The target is an AMP-binding protein from an unclassified Paraburkholderia.

Target sequence, possibly a single domain of the protein: MSNLPWLSQYPAGVAADIDLEDYPSMAVMLEQAVARFGDRIAFHQFGVNLTYRELNEYSARLAAYFQKDLQLTPGDRIALMLPNSLQQPIAMFAALRAGLTVANVNPLYTSPELANLIKDSGARAIVVMEVSAATLQQALAHVAIEHVIVARVAEMQSFPKSILVDYVARKKKKLVPDWTIAGAITFRTAMTTRPAAEFTRPSW

Starting nanobody, numbered sequentially along the chain: QVQLVESGGALVQPGGSLRLSCAASGFTLSGLPARWYRQAPGKEREWVAGMGGDGSYTSYEDSVKGRFTISRDDARNTVYLQMNSLKPEDTAVYYCNVGFRRDYWGQGTQVTVSS

In silico complex, binder last:
């Protein structure tokens, strides 16, 4: 509970008649919140709003990507190296909906610490914020992981503002060290290529 | 004025091939995810294929995988769907969909697969 800070953003009176049998209670709470509050803002960052409907839609799309494109199955482990961002709740809900076990990674981990976490956890996939992608690149010299998704700093912005935000973050603020990871897919691509209808609620 | 216009729909025989085009005008295609949907008579619209804004990743509905190929030419502001080994169940109106958060839709192009 205390490790899920986005829960404090649910409107008062979202009553969860939670079925804890086979489907994670947090995913059920999201689905119920969408039924009641769909167009309300669930999260906000840098002038971008994410409504409950959008959170439900994109987390289902990303869950379908995990299931169909990455062929992850319930109980598989996924690492999330995401600081406070709009991508974080989307990725968390997608992982929970797909029945995955989440390993949250401290965004300040060094390359050796990240390499050890990847090795020790047995994570099949990692979602990393772009500001930490160079750290991951260095870790991948020493460990392997099947799938890498990079959450770009500006990708939640619409064009052309996304280009400006990316330039400022990369060139002016130098928040994103240069990186290259073969086979990496952007978070935006992962959550927008497949529709939510391709998501299949898992059973345990 | 923002527009997506599909073209290339035709009547073809089973086993045939067809290439659909989706020309964007009034906005820049580059950087935006693109998708193809189809709708057969009396059925709901269903997703067929999608690709990321950088063109490096594509994904397909199972029944078309290996037969259909989505591609893009950002210099021509156009998305394509190459359809090979066409079957009668591929008969539908095909729609182009482009965007992130704000989506644009074309009006569709009819594909009919019949002997």
């Amino acid at each position: 509970m205390s490790n899920l800070p986005w829960l404090s953003q649910y409107p008062a009176g979202v009553a969860a008649d939670i079925d804890l049998e086979d489907y994670p209670s947090m995913a059920v709470m999201l689905e119920q919140a969408v039924a009641r509050f769909g167009d309300r803002i669930a999260f906000h960052q840098f002038g971008v709003n994410l409504t409950y409907r959008e959170l439900n839609e994109y987390s289902a799309r990303l869950a379908a990507y995990f299931q169909k494109d990455l062929q992850l199955t319930p109980g598989d482990r996924i690492a999330l190296m995401l600081p406070n961002s709009l991508q974080q709740p989307i990725a968390m809900f997608a992982a929970l909906r797909a029945g995955l076990t989440v390993a949250n990674v401290n965004p300040l981990y060094t390359s050796p610490e990240l390499a050890n976490l990847i090795k020790d956890s047995g994570a099949r996939a990692i979602v990393v914020m772009e500001v930490s992608a160079a750290t991951l690149q260095q870790a991948l010299a020493h460990v392997a992981i099947e799938h890498v998704i990079v959450a770009r700093v500006a990708e939640m912005q619409s064009f052309p503002k996304s280009i400006l935000v990316d330039y400022v973050a990369r060139k002016k603020k130098k928040l994103v060290p240069d990186w290259t990871i073969a086979g990496a897919i952007t978070f935006r691509t992962a959550m927008t290529t497949r529709p939510a209808a391709e998501f299949t609620r898992p059973s345990w | 004025q923002v527009q997506l216009v599909e073209s290339g729909g035709a009547l073809v025989q089973p086993g045939g091939s067809l290439r659909l085009s989706c020309a964007a005008s009034g906005f820049t295609l580059s950087g935006l995810p693109a998708r193809w949907y189809r709708q057969a008579p009396g059925k709901e619209r269903e997703w067929v294929a999608g690709m990321g804004g950088d063109g490096s990743y594509t994904s397909y509905e199972d029944s078309v995988k290996g037969r259909f190929t989505i591609s893009r030419d950002d210099a021509r502001n156009t998305v394509y769907l190459q359809m090979n080994s066409l079957k009668p169940e591929d008969t539908a109106v095909y729609y182009c969909n482009v965007g992130f958060r704000r989506d644009y839709w074309g009006q569709g192009t009819q594909v009919t697969v019949s002997s």

All structures and binding outcomes here are predictions drawn from modelled interfaces, not measurements.

## Design 1: L32V/G53L

With L32V/G53L, predicted affinity is far lower than for the starting nanobody, which remains the reference. Leu32 in CDR1 only grazes target Arg188, and Gly53 in CDR2 lies at the edge of target Thr189. The substitutions shorten one side chain and add a bulky one where there was none. The variant cannot be placed with confidence, so there are no new contacts to explain the loss.

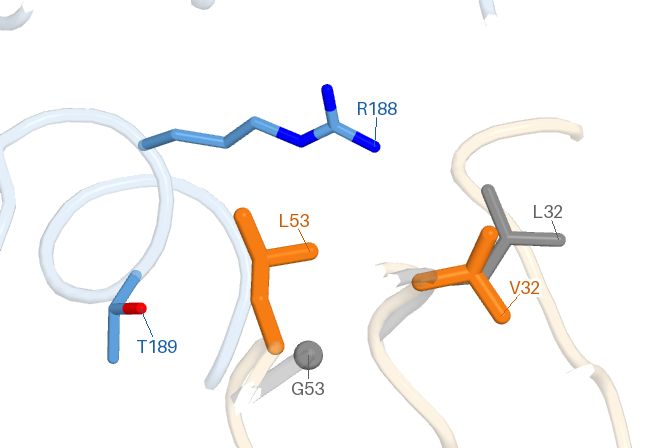
L32V/G53L laid onto the earlier pose near target Arg188 and Thr189, with old side chains in gray, new ones in orange and target residues in blue. Only one of the repeated predictions is pictured each time, with dashes for its possible hydrogen bonds; the text counts only contacts that most of the models share.

## Design 2: L32K/G52K

L32K/G52K comes out far behind in the prediction and is discarded. Gly52 in CDR2 lightly contacts target Thr189 and Thr193, while Leu32 borders target Arg188. No reliable pose emerges for the variant. Lys32 might be repelled by the arginine, and Lys52 might crowd the threonines, but the effects cannot be separated.

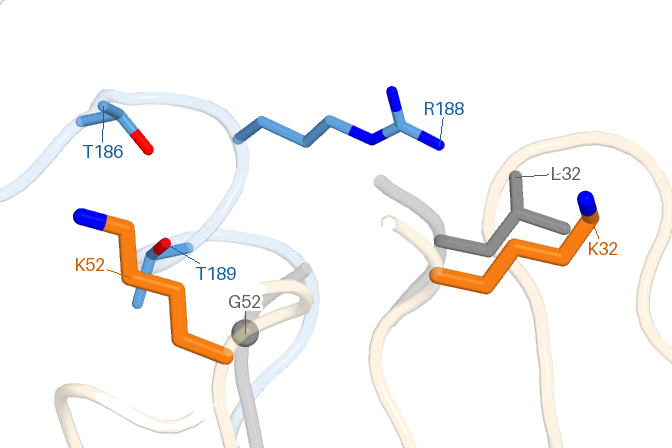
L32K/G52K near target Thr186, Arg188 and Thr189.

## Design 3: Y57T/S59F

The modelled interaction gets weaker with Y57T/S59F, leaving the reference unchanged. In CDR2, Tyr57 rests against target Tyr65, Asp69, Ile185, Thr189 and Thr193 and hydrogen-bonds to Asp69, while Ser59 hydrogen-bonds to target Asp69 and Arg194. The smaller Thr57 reaches only Thr189. Phe59 covers much of the vacated surface but has no hydroxyl, which suggests that aromatic packing alone does not replace the polar contacts. Binder Pro33 also loses target Thr192, and binder Phe100 loses target Tyr58.

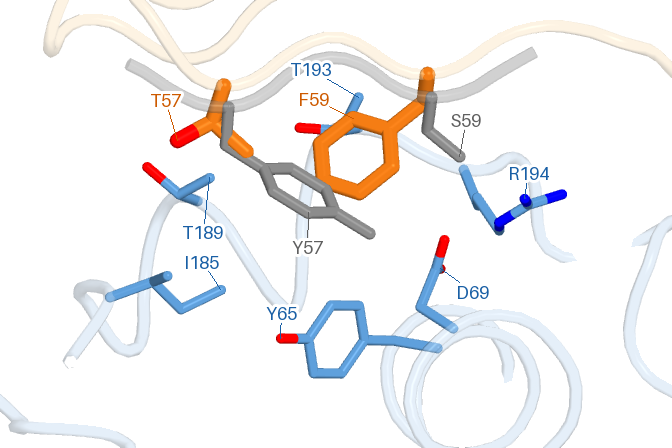
Y57T/S59F among target Tyr65, Asp69, Ile185, Thr189, Thr193 and Arg194.

## Design 4: L32E/G50D

L32E/G50D is computed to be favorable and becomes the reference. Glu32 turns a marginal contact with target Arg188 into a salt bridge. In CDR2, Gly50 hardly reaches target Thr193, whereas Asp50 pairs with target Arg61, lies against Pro195 and hydrogen-bonds to the Ala196 backbone. Both acids thus find an opposite charge, a plausible source of the gain.

The pose also shifts. Binder Arg35 gives up its hydrogen bond to the target Thr192 backbone and forms a salt bridge with target Glu57. Binder Gly53 and Tyr57 gain hydrogen bonds to target Thr192 and Arg194, respectively, while binder Gly31 loses target Arg188 and binder Trp47 leaves target Arg194.

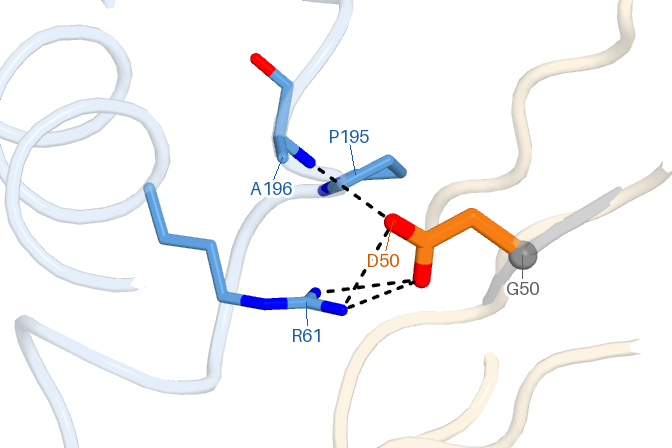
G50D near target Arg61, Pro195 and Ala196, with the old binder laid onto the new pose.

## Design 5: D50G/F100W

Predicted affinity is higher with D50G/F100W, and this design, still carrying Glu32, takes over as the reference. Restoring Gly50 removes the salt bridge to target Arg61. In CDR3, Trp100 occupies the same site as Phe100, among target Tyr58, Met156, Arg188, Met191 and Thr192, though without the backbone hydrogen bond to Tyr58. The larger ring may fill this mostly hydrophobic site better.

The pose shifts again, restoring hydrogen bonds from binder Gly31, Arg35 and Trp47 to target Arg188, Thr192 and Thr193, respectively. The salt bridges of binder Glu32 and Arg35 disappear, as does the Gly53 hydrogen bond. With so much rearranged, the gain cannot be assigned to tryptophan alone.

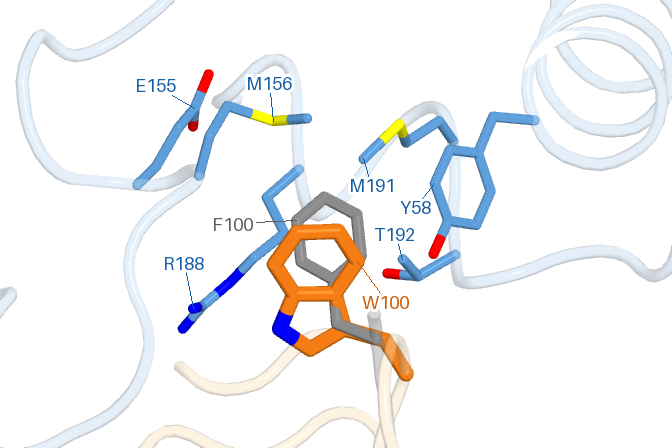
F100W among target Tyr58, Glu155, Met156, Arg188, Met191 and Thr192.

## Design 6: S59Y/R101I

S59Y/R101I makes the modelled interaction much weaker and is not kept. Arg101 in CDR3 forms a salt bridge with Glu54 on a target helix and a hydrogen bond to the Asn49 backbone on a target strand. An isoleucine side chain can supply neither, and tyrosine is far larger than the serine that bridges target Asp69 and Arg194. Either substitution could be responsible, and the variant has no dependable pose to examine.

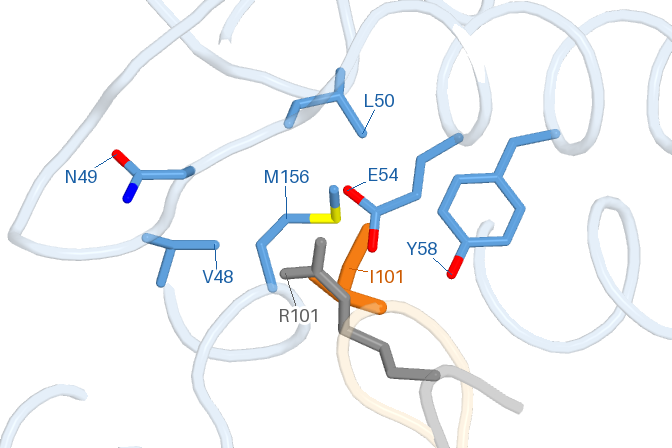
R101I near target Val48, Asn49, Leu50, Glu54, Tyr58 and Met156.

## Design 7: S59D

On its own, S59D is computed to be strongly unfavorable, so Ser59 stays. The hydrogen bonds to target Asp69 and Arg194 vanish, and the nanobody adopts a different pose in which Asp59 touches and hydrogen-bonds to target His142. A hydroxyl can serve both an acidic and a basic neighbor. A carboxylate might suit Arg194, but it would probably repel Asp69.

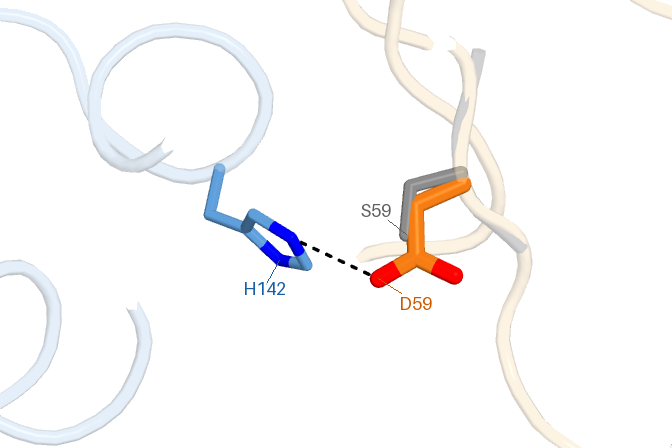
S59D beside target His142, with the old binder laid onto the new pose.

## Design 8: W100M/R101F

W100M/R101F falls far behind the reference in the prediction and is dropped. The nanobody moves to another pose, with Met100 against target Glu146 and Phe101 just brushing target Ala144. Trp100's packing around target Tyr58 and Met191 is gone, along with Arg101's links to target Asn49 and Glu54. Removing the broad ring and the positive charge together may leave CDR3 little to hold it at its site.

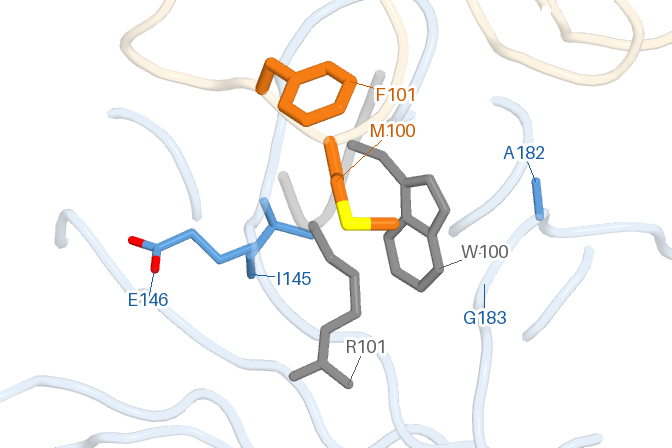
W100M/R101F near target Ile145, Glu146, Ala182 and Gly183, with the old binder laid onto the new pose.

## Design 9: R35K/G52Q

For R35K/G52Q, predicted affinity is much lower, and the reference stands. Arg35 in CDR1 hydrogen-bonds to the target Thr192 backbone despite lying near the like charge of target Arg61. Lysine keeps that charge with less reach, while Gln52 adds bulk beside target Thr189 and Thr193. The variant's placement is too uncertain to show which matters.

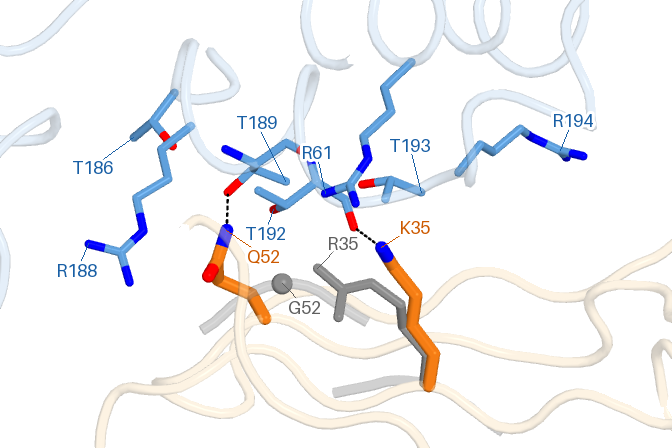
R35K/G52Q near target Arg61, Thr186, Arg188, Thr189, Thr192, Thr193 and Arg194.

## Design 10: D103E

The modelled interaction gets stronger with D103E, which joins Glu32 and Trp100 in the new reference. Asp103 in CDR3 has no steady contact with the target, but Glu103 forms a salt bridge with target Arg61. Since the charge is unchanged, the extra methylene probably supplies the reach that aspartate lacks. The acid may also ease the repulsion between target Arg61 and binder Arg35.

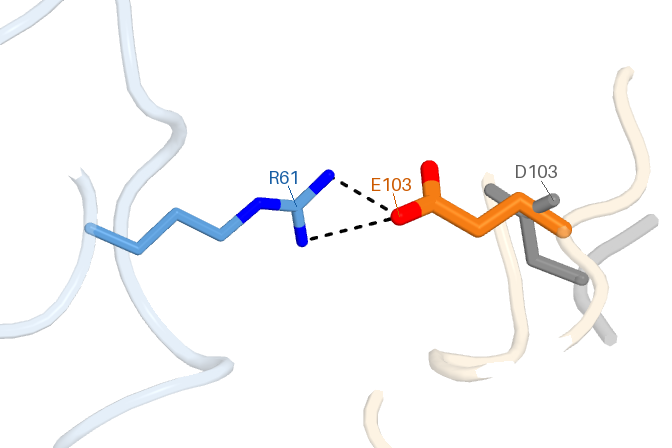
D103E beside target Arg61.

## Design 11: Y57P/R101T

Y57P/R101T is computed to be highly unfavorable and is set aside. Of Tyr57's broad footprint, Pro57 retains only target Ile185, losing the hydrogen bond to Asp69. Thr101 skims target Tyr58 and no longer engages Asn49 or Glu54. At target Arg194, binder Ser59 trades its hydrogen bond for packing and binder Tyr60 gains a backbone hydrogen bond, while framework Tyr37 loses target Pro195. The new contacts appear to be poor compensation for shortening both side chains.

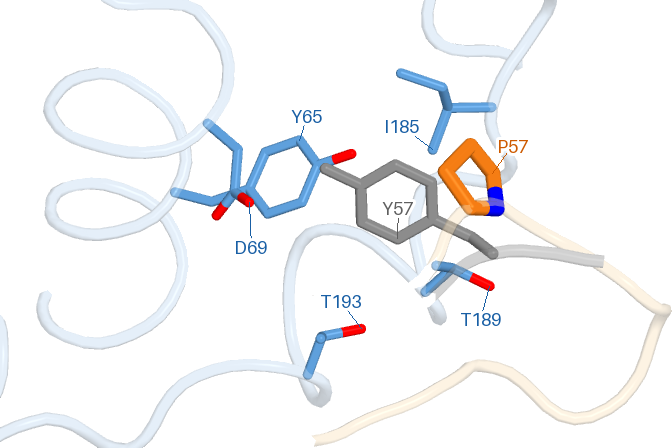
Y57P near target Tyr65, Asp69, Ile185, Thr189 and Thr193.

## Design 12: G52L/Y57L

Predicted affinity drops sharply with G52L/Y57L, and neither substitution is retained. Leu57 remains hydrophobic but lacks tyrosine's flat ring and the hydroxyl that bonds to target Asp69. Leu52 places a branched side chain where glycine sits beside target Thr189 and Thr193. Without a credible pose, lost contacts and crowding both remain conjectures.

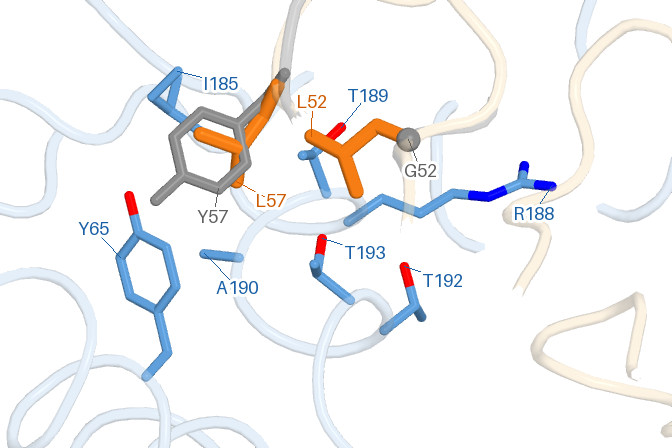
G52L/Y57L laid onto the earlier pose near target Tyr65, Ile185, Arg188, Thr189, Ala190, Thr192 and Thr193.

## Design 13: G31Q/R101F

G31Q/R101F weakens the modelled interaction greatly, so the reference holds. Gly31 in CDR1 hydrogen-bonds to target Arg188 through its backbone, which glutamine could in principle also do. The Phe101 side chain, however, cannot reproduce arginine's bonds to target Asn49 and Glu54. That makes it the likelier cause, although the variant has no trustworthy pose and neither substitution is tested alone.

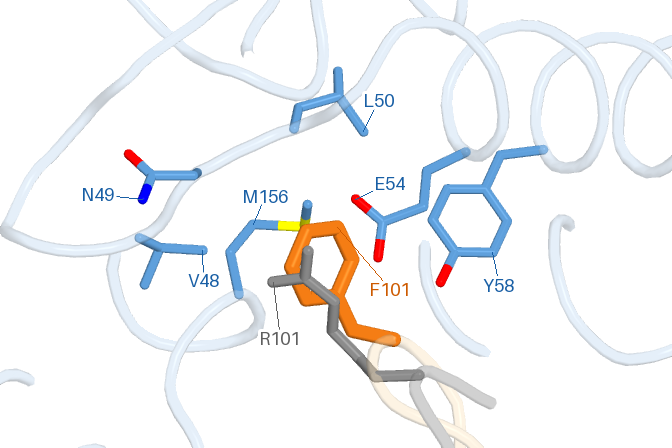
R101F near target Val48, Asn49, Leu50, Glu54, Tyr58 and Met156.

## Design 14: G31E/S59H

In the prediction, G31E/S59H trails the reference by a wide margin and is not adopted. Glu31 preserves the backbone hydrogen bond to target Arg188 but adds no salt bridge. His59 leans on target Thr193 and Arg194 in place of serine's hydrogen bonds to Asp69 and Arg194, and binder Tyr37 loses target Pro195. These contacts point toward position 59, where a ring may be too bulky for the hydrogen-bond geometry, but a cost from Glu31 cannot be excluded.

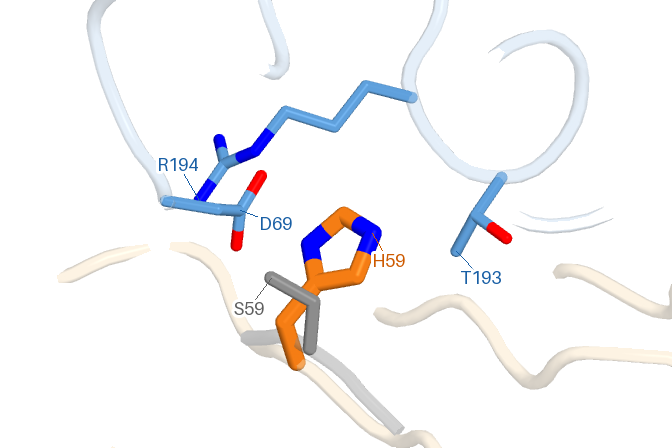
S59H near target Asp69, Thr193 and Arg194.

## Design 15: G52R

G52R alone gives far lower predicted affinity, and Gly52 is kept. Glycine makes only faint contact with target Thr189 and Thr193, yet the arginine variant cannot be positioned reliably. The designs containing Lys52, Gln52 and Leu52 behave the same way, whatever the charge or polarity. The simplest inference is that this position has little room for a large side chain, or that CDR2 depends on glycine's backbone flexibility.

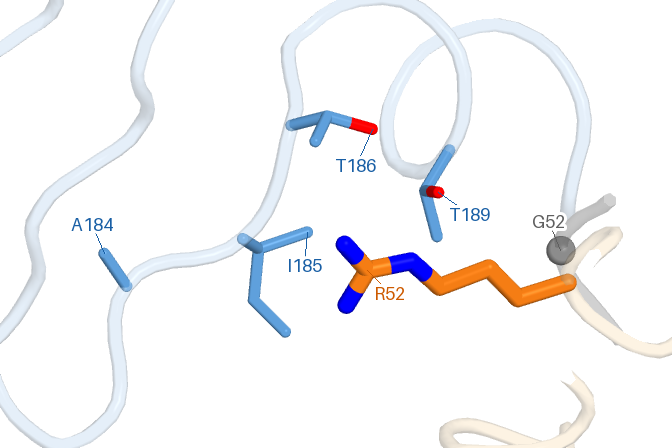
G52R near target Ala184, Ile185, Thr186 and Thr189.

## Design 16: Y57W/E103Q

With Y57W/E103Q, the modelled interaction becomes much weaker, and the reference is unchanged. Trp57 is aromatic but wider than tyrosine and lacks the hydroxyl that meets target Asp69. Gln103 keeps glutamate's length but not the charge needed for a salt bridge with target Arg61. No convincing pose is obtained, so their separate costs are unknown.

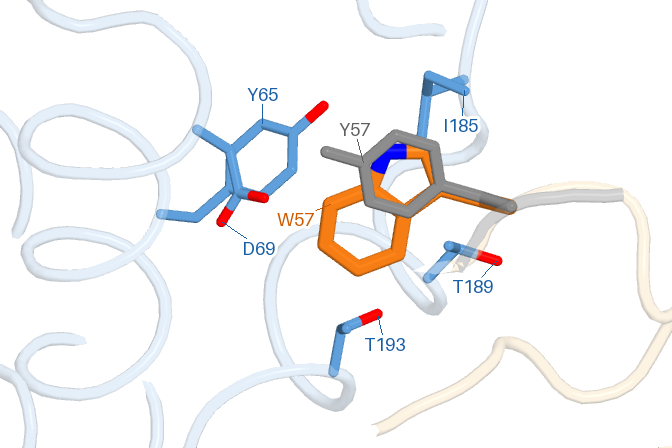
Y57W laid onto the earlier pose near target Tyr65, Asp69, Ile185, Thr189 and Thr193.

## Design 17: S59N/R101K

S59N/R101K leaves predicted affinity about the same and does not displace the reference. Lys101 keeps both the salt bridge to target Glu54 and the hydrogen bond to the Asn49 backbone. Asn59 still hydrogen-bonds to target Asp69, now also packing against it, and bonds to Thr193 instead of Arg194. The pair is presumably tolerated because it preserves a long cation at 101 and a compact, neutral hydrogen-bonding group at 59.

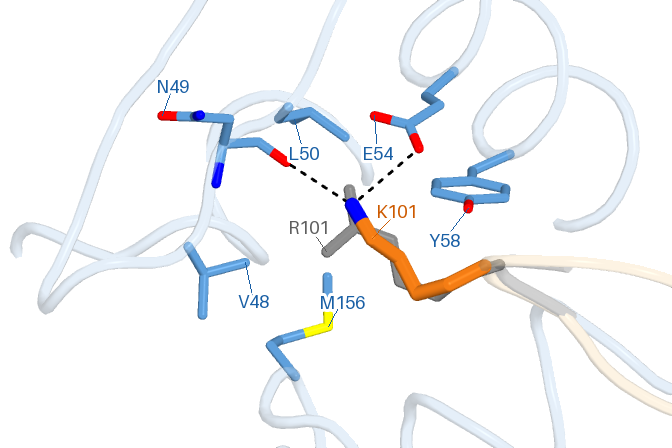
R101K near target Val48, Asn49, Leu50, Glu54, Tyr58 and Met156.

## What the predictions favor

Design 10 is the best overall. It carries L32E/F100W/D103E, has a confidently modelled interface and comes out far ahead of the starting nanobody in the prediction.

Final sequence: QVQLVESGGALVQPGGSLRLSCAASGFTLSGEPARWYRQAPGKEREWVAGMGGDGSYTSYEDSVKGRFTISRDDARNTVYLQMNSLKPEDTAVYYCNVGWRREYWGQGTQVTVSS

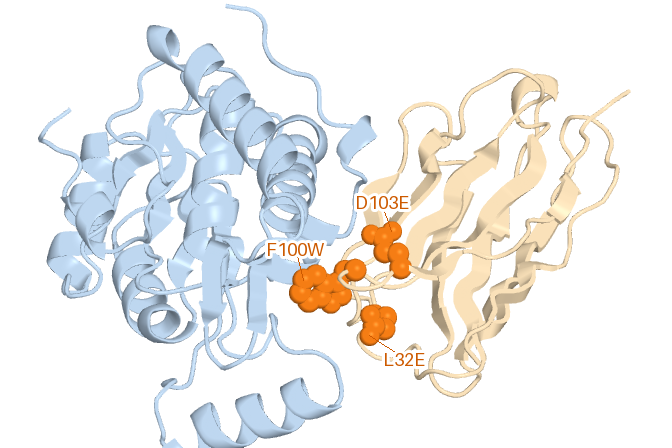
The final complex, with the target in pale blue, the binder in pale orange and the side chains that differ from the start as orange spheres.

In CDR3, the predictions favor a large aromatic residue at 100, here tryptophan, against target Tyr58, Met156, Arg188, Met191 and Thr192. They favor arginine or lysine at 101 for target Glu54 and the Asn49 backbone, and glutamate at 103 to reach target Arg61. D103E is the only gain isolated to a single substitution. Glu32 is carried along, but its salt bridge is absent from the final model and its own value is uncertain.

In CDR2, they favor Tyr57, which combines broad packing with a hydrogen bond to target Asp69, and a small, neutral polar residue at 59, either serine or asparagine. Binder Gly31, Pro33 and Arg35 contact the target helix bearing Arg188 and Thr192, while framework Tyr37 and Trp47 cover the following stretch around target Pro195.

The clearest substitutions to avoid are a large side chain at 52 and aspartate at 59, each computed to be strongly unfavorable on its own. Designs that replace Tyr57, put a ring at 59 or remove the charge at 101 also all come out behind in the prediction, although each carries a second substitution.